Changing a minibinder against a histidine kinase

The target was a histidine kinase from Actinomycetes, possibly a single domain of it.

Target sequence: MRVADLLKKKGSSVVTLSASATVADLLNTLDDNKIGAVVVVDDDQVVGIVSERDVVHHLRGGVDTHAAVGSIMTDEVNTCAPEDELNDLAARMTEGRHRHMPVLRDGSLQGIVSIGDVVKARLDSLEAERDVLEDYLRR

Starting binder sequence: SFEGLSPEELEEAKRELRVEIRAAIKRVDDLREWGIKVLSQKLADGDTSEDGKEIIRNLKSIIEVSIETKDILERIALKLD

In silico complex, binder last:
């Protein structure tokens, strides 16, 4: 199973913000869409990613909700490609401590995947394989 | 509204994620236990056919991937601290 297969099941729309958006805008966006991370885009380029965890960390550090998202985002963005294998991605996300990864194809944002999405897809696949074997063994 | 995420909202989100991780670990353990039980039965049957060998390979794969998935889930749970 590849990242592209997961995006097809999950949907391709991606919530983004500009780096000049405020932390208040980010909080509303996370809450309105019930998501854990937002991709930061400027001039049609991915420039960062920011998560609920990032927001909480920086607010505890005294960051004002009027501050720009660009001031708290992770600007060394670890991304994946639609053709990447989910098993390899799960290991890579766990090792690198990446809970979310933007999916890029030729620099174009295709979506975002979470470690939860990847694990769920893996479990569903294993259970389906078990069910096929059980049916065969019962005849 | 200008209210940010409260510490209480973060702790609730972590608690919900921990519940989901525990449920996923139970699913993985069920898969592993099932795989071991059925593998033991197939090995005891002594089936040397190509179909029997393929079933044994598939059962071993389910067991191995279940163990790997549990390790990933446990690593995720440790990082919630």

All structures were computer models, and the binding effects were predicted from them rather than measured.

1. The first candidate changed the binder's second helix: I to W at position 55, V to E at 65 and R to S at 75. The predicted verdict was a loss against the starting design, which served as the reference. Originally, I55 lay against target Y136 and L137, V65 against target L126, and R75 against target T94. The candidate could not be placed reliably on the target, so there were no new contacts to explain the loss.

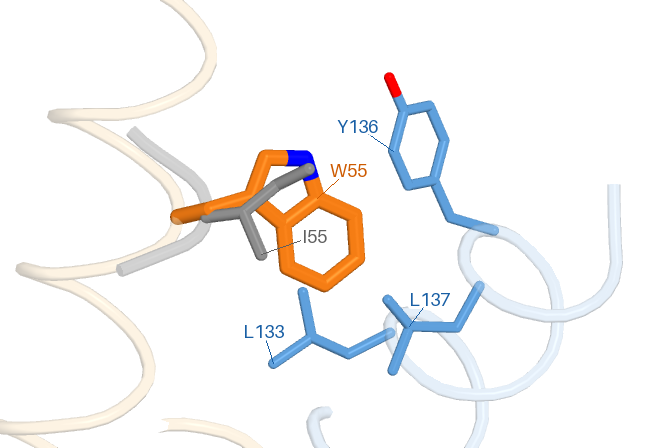
I to W at position 55 near target L133, Y136 and L137, with the old side chain gray, the new one orange and target residues blue. Each close-up shows one of several predicted models, with close polar atoms joined by dashes; the text follows the consensus of the predictions, so the two can differ.

2. Next to the reference, the candidate with I to Y at position 72 was predicted to bind worse. In the second helix, I72 had only grazed target A90, T94, V119 and R122, whereas tyrosine pressed against target T94, I115 and V119. Closer contact did not help, perhaps because the site had little room for a rigid ring with a polar hydroxyl.

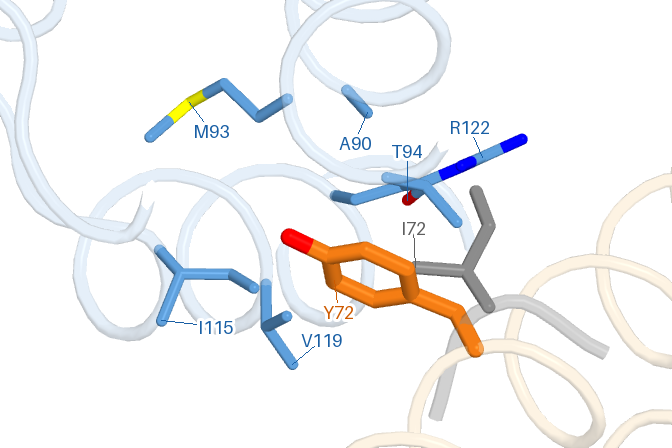
I to Y at position 72, with target T94, I115, V119 and R122.

3. S to N at position 1, I to Q at 62 and R to S at 75 gave a computed outcome that was negative for binding. I62 had rested on target E129, while glutamine merely brushed target L126. Neither N1 nor S75 held a lasting contact. Replacing nonpolar packing with a polar amide at 62 was a plausible cost, though that change was not isolated.

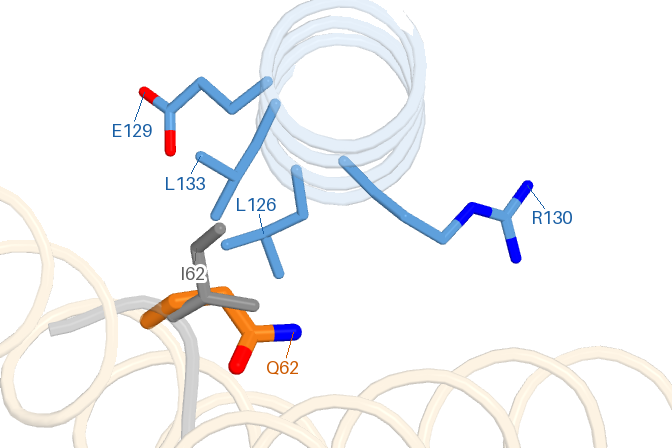
I to Q at position 62, with target L126, E129, R130 and L133.

4. If E was changed to I at position 3, binding was expected to be better. The glutamate, in the binder's N-terminal loop, had no stable partner, while isoleucine settled against target E52. The change probably helped by adding packing and removing a negative charge near an acidic residue. This candidate became the reference.

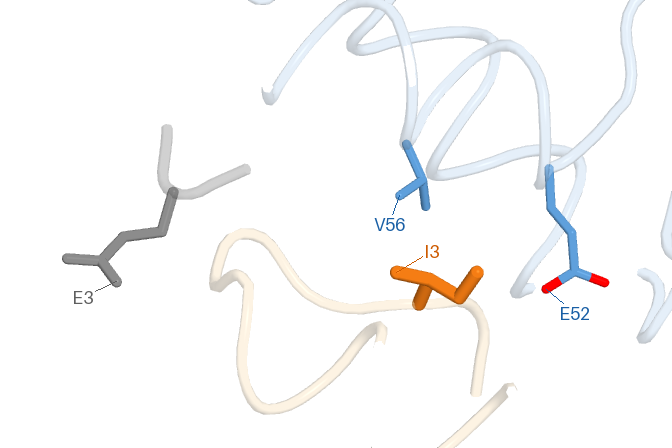
E to I at position 3 near target E52 and V56, with the old binder overlaid on the new pose.

5. In the presence of V to F at position 28 and K to E at 79, modelled binding appeared enhanced. In the first helix, V28 had contacted target L123, and the larger ring reached target V119 and L126 as well. In the second, K79 had hydrogen-bonded through backbone to target R53 but sat near the like charge of target R97. Glutamate instead formed salt bridges with target R53 and R99. Binder T69 also gained contacts with target V119 and R122, while binder I55 and R75 lost some. Either change could have driven the gain, and both were carried forward.

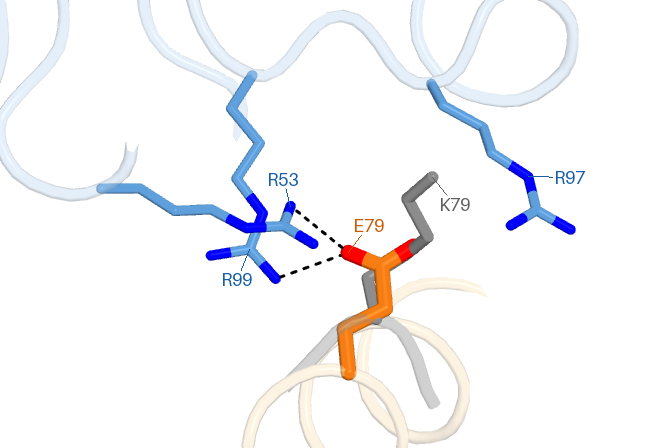
K to E at position 79, with target R53, R97 and R99.

6. This candidate combined F to Y at position 2, I to M at 62 and L to F at 73. The predicted verdict was a loss. Y2 kept the backbone hydrogen bond to target E52 but lost the packing there. M62 added target R130 to its contact with E129, and F73 stayed on target V119. Binder F28 slipped off target L126, hinting that the new side chains disturbed an existing fit.

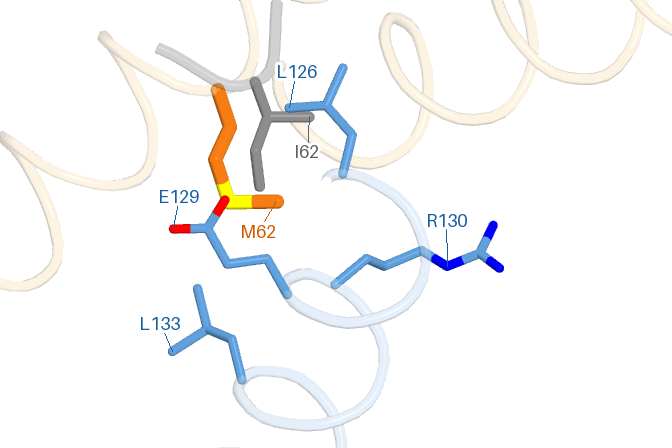
I to M at position 62, with target L126, E129, R130 and L133.

7. Next to the reference, the candidate with L to E at position 31 and R to Y at 75 was predicted to bind far worse. L31, in the first helix, had nestled among target L126, E127 and R130. Glutamate kept those neighbours and formed a salt bridge with R130, but brought its charge close to E127. Y75 traded a hydrogen bond to the backbone of target T94 for one to target R97. Repulsion and partial burial of a charge at 31 may have outweighed the new bridge.

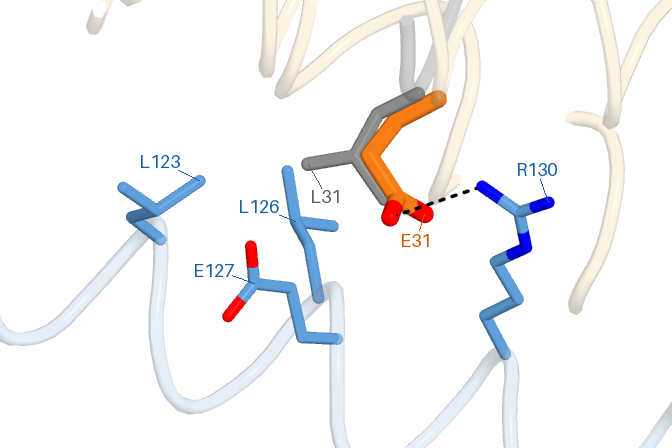
L to E at position 31, with target L126, E127 and R130.

8. For I to S at position 3, S to V at 66 and E to Y at 68, the computed outcome was strongly negative. In the reference, I3 now lay against target L27, which serine scarcely reached. Y68 gave up the salt bridge to target R122, and V66, like the serine before it, only skimmed target L126. Binder T69 also lost its hold on target R122, and binder I62 on target E129, so the damage probably had several sources.

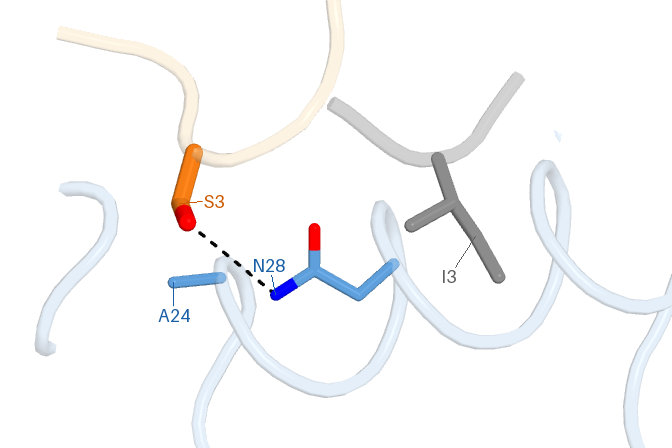
I to S at position 3 near target A24 and N28, with the old binder overlaid on the new pose.

9. If L was changed to A at position 10 and N to L at 58, binding was expected to be comparable. Position 10, in the first helix, made no lasting target contact with either side chain. L58 packed against target L133, which asparagine had only brushed, but the pair brought no net benefit and was not kept.

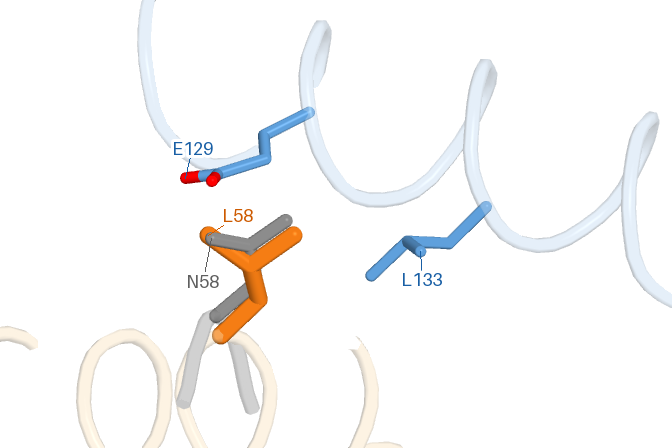
N to L at position 58, with target E129 and L133.

10. In the presence of R to G at position 27 and E to T at 68, modelled binding appeared greatly diminished. R27 had lain along target L123 and paired with target E127, while E68 had paired with target R122. The short replacements lost both salt bridges, one from each binder helix. Glycine may also have loosened the first helix.

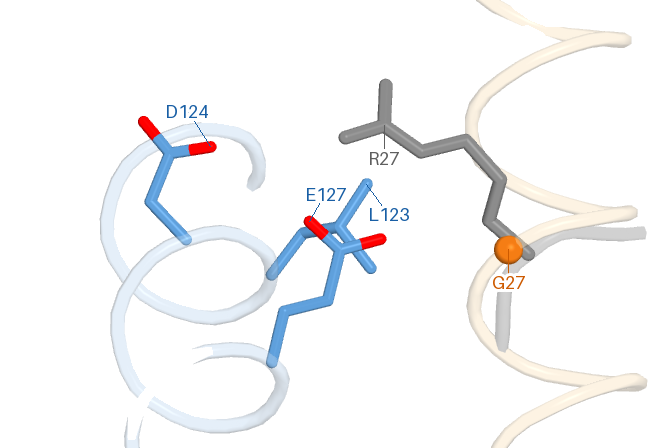
R to G at position 27, with target L123, D124 and E127.

11. This candidate carried F to W at position 2, I to W at 3 and E to H at 68. The predicted verdict was a loss. W3 kept the contact with target L27 and added target D31, but W2 lost the packing and backbone hydrogen bond at target E52. H68 did not replace the salt bridge to target R122, and binder T69 stopped packing there. The added bulk seemingly could not compensate.

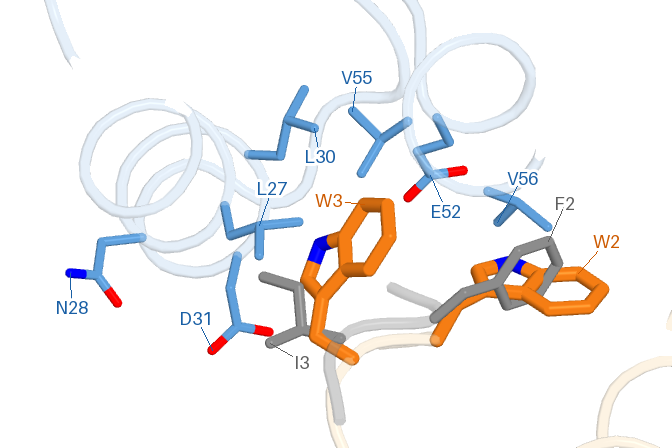
F to W at position 2 and I to W at 3, with target L27, D31 and E52.

12. Next to the reference, the candidate with I to M at position 3 and E to W at 79 was predicted to bind worse. Methionine stayed on target L27. Tryptophan lay against target R97 and R99 and made a backbone hydrogen bond to target R53, but the salt bridges to R53 and R99 were gone. Binder F2 also lost its hydrogen bond to target E52. The result suggested that this arginine cluster preferred an opposite charge to an aromatic surface.

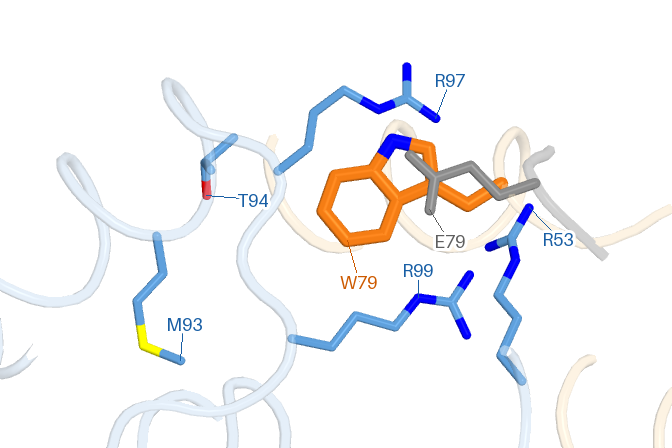
E to W at position 79, with target R53, R97 and R99.

13. For R to N at position 27 and T to D at 69, the computed outcome was negative. N27 still touched target L123 but lost the salt bridge to target E127. D69 stayed on target V119 and exchanged threonine's packing and hydrogen bond at target R122 for a salt bridge, while binder I76 left target I115. One new charge pair apparently did not repay these losses.

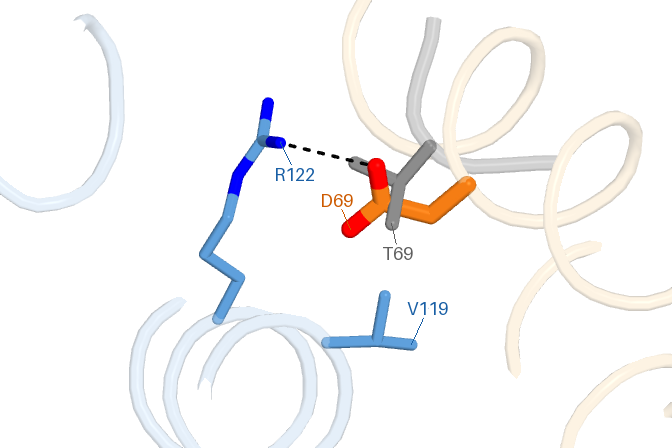
T to D at position 69, with target V119 and R122.

14. If R was changed to G at position 75, binding was expected to be comparable. Arginine's hydrogen bond to the backbone of target T94 vanished with nothing in its place, so it probably contributed little. This pointed toward the accompanying changes as the trouble in candidates 1, 3 and 7. The reference was unchanged.

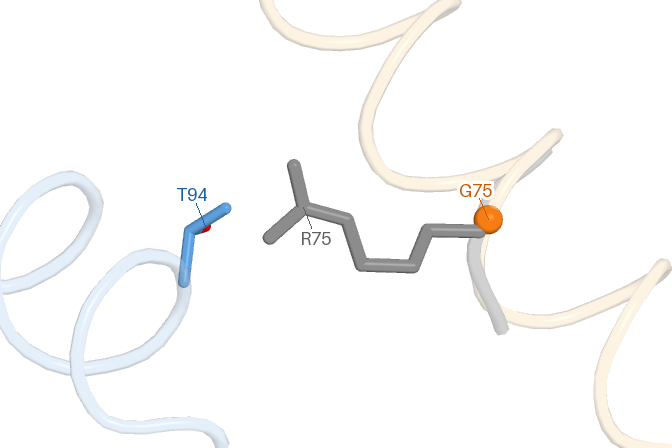
R to G at position 75, with target T94.

15. In the presence of D to G at position 51, modelled binding appeared unaffected, and the change was not kept. The aspartate, in the second helix, had only a glancing contact with target Y136, which glycine lacked. Elsewhere, binder E79 gained a salt bridge to target R97 and binder E68 lost its bridge to target R122, shifts that may have offset each other.

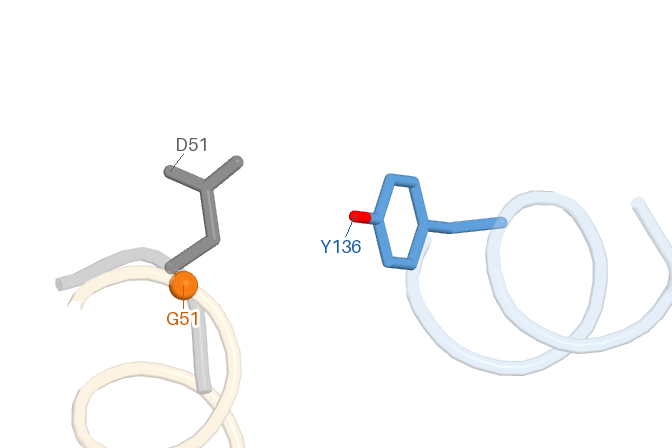
D to G at position 51, with target Y136.

16. This candidate paired F to L at position 28 with W to K at 34. The predicted verdict was a large loss. L28 retained target L123 but no longer reached V119 or L126. W34 had covered target R130, L133 and E134. Lysine left R130, reached target L137 and formed a salt bridge with E134. Binder R27, L31 and I55 lost packing too, and binder D30 approached the like charge of target E134. Removing both rings probably weakened the seating of the first helix.

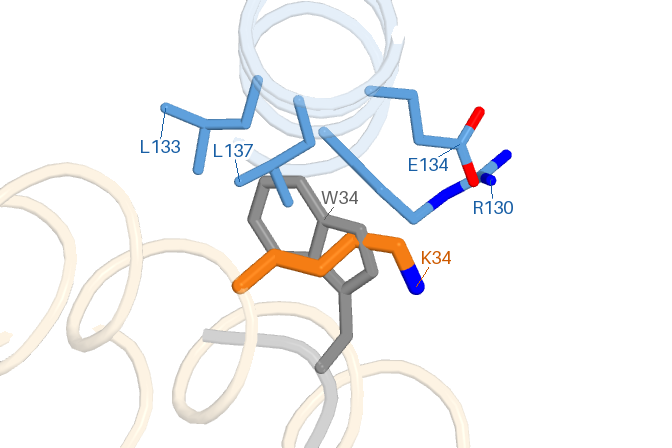
W to K at position 34, with target R130, L133, E134 and L137.

17. Next to the reference, the candidate with V to I at position 38 was predicted to bind about equally well. Both side chains only skimmed target L137, consistent with a position at the rim of the interface. Binder L59 gained contact with target L133, but the reference stood.

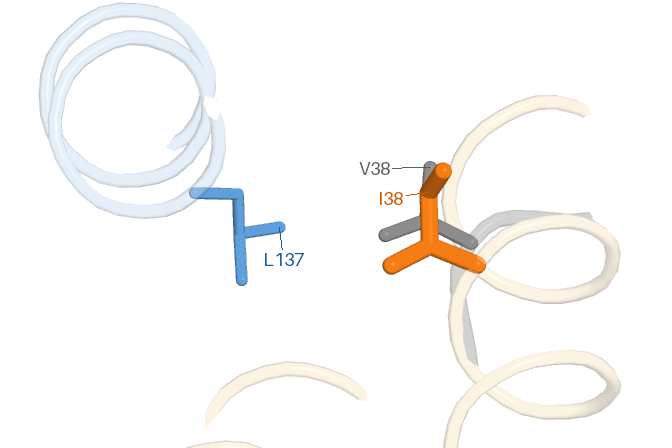
V to I at position 38, with target L137.

18. For F to A at position 28 and T to E at 69, the computed outcome was negative. Alanine hardly reached target L123, where the ring had spanned V119, L123 and L126. E69 kept threonine's packing partners, added target L123 and formed a salt bridge with target R122, though binder V65 lost contact with that arginine. As in candidate 13, an acid at 69 seemed unable to make up for a smaller side chain in the first helix.

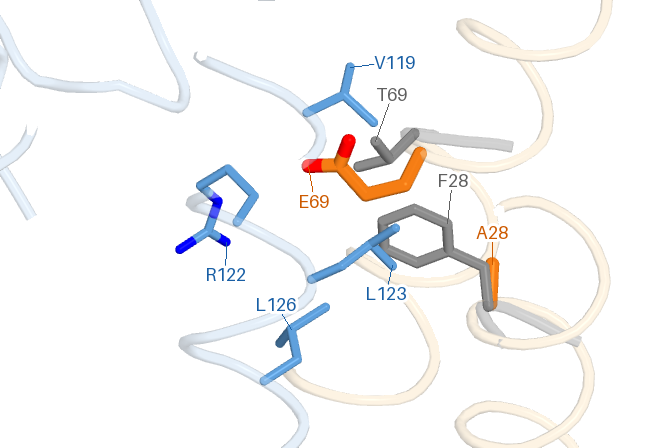
F to A at position 28 and T to E at 69, with target V119, R122, L123 and L126.

19. If W was changed to F at position 34, V to I at 65 and I to L at 76, binding was expected to be better. F34 still covered target R130, L133 and E134, without tryptophan's hydrogen bond to E134. I65 remained on target R122 and L126, and L76 on target I115. The unchanged partners did not explain the gain, though a subtly better fit was possible. All three changes were kept.

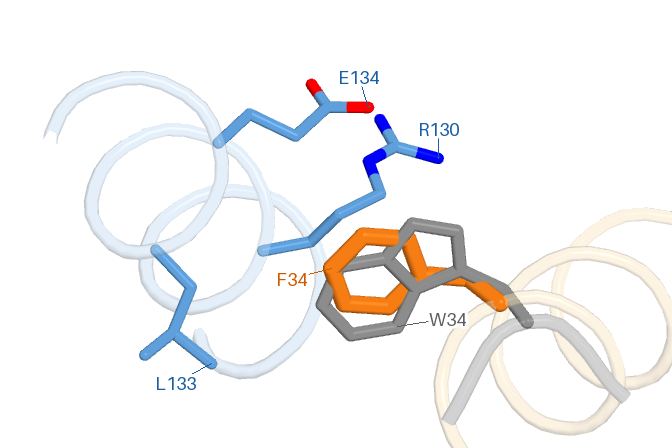
W to F at position 34, with target R130, L133 and E134.

Candidate 19 was the best overall, differing from the start by I3, F28, F34, I65, L76 and E79. Its interface was modelled with confidence, and it was predicted to bind far better than the starting design.

Final binder sequence: SFIGLSPEELEEAKRELRVEIRAAIKRFDDLREFGIKVLSQKLADGDTSEDGKEIIRNLKSIIEISIETKDILERLALELD

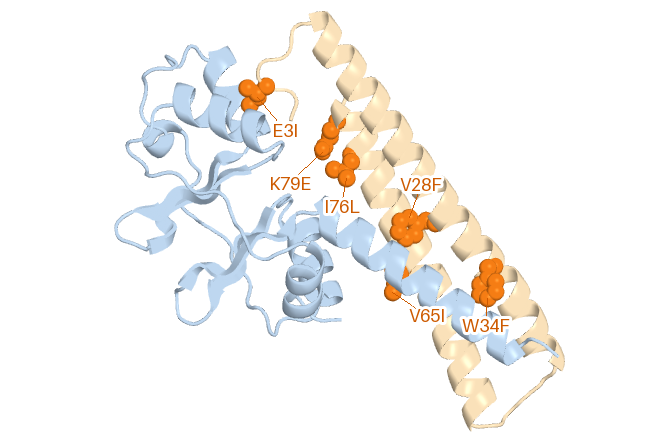
The whole final complex, with the target pale blue, the binder pale orange and side chains that differ from the start as orange spheres.

The predictions favored a binder that covered the target's helical surface from I115 to E134 with well-fitted nonpolar side chains. On the binder, this meant phenylalanine at 28 and 34, leucine at 31, and aliphatic residues at 62, 65, 72, 73 and 76. Isoleucine at 3, the only improvement made in isolation, added a separate patch on target L27, E52 and V55.

Around that core, they favored complementary polar groups: binder R27 with target E127, binder E68 and T69 with target R122, and binder E79 with target R53 and R99. These preferences were inferred from combined changes. Binder positions 10, 38, 51, 58 and 75 tolerated at least one substitution without net effect.

The predictions argued against tyrosine at binder position 72 and, less directly, against an acid at 31, smaller residues at 27 or 28, and lysine at 34. An extra salt bridge did not improve predicted binding when it came with nearby repulsion or the loss of core packing.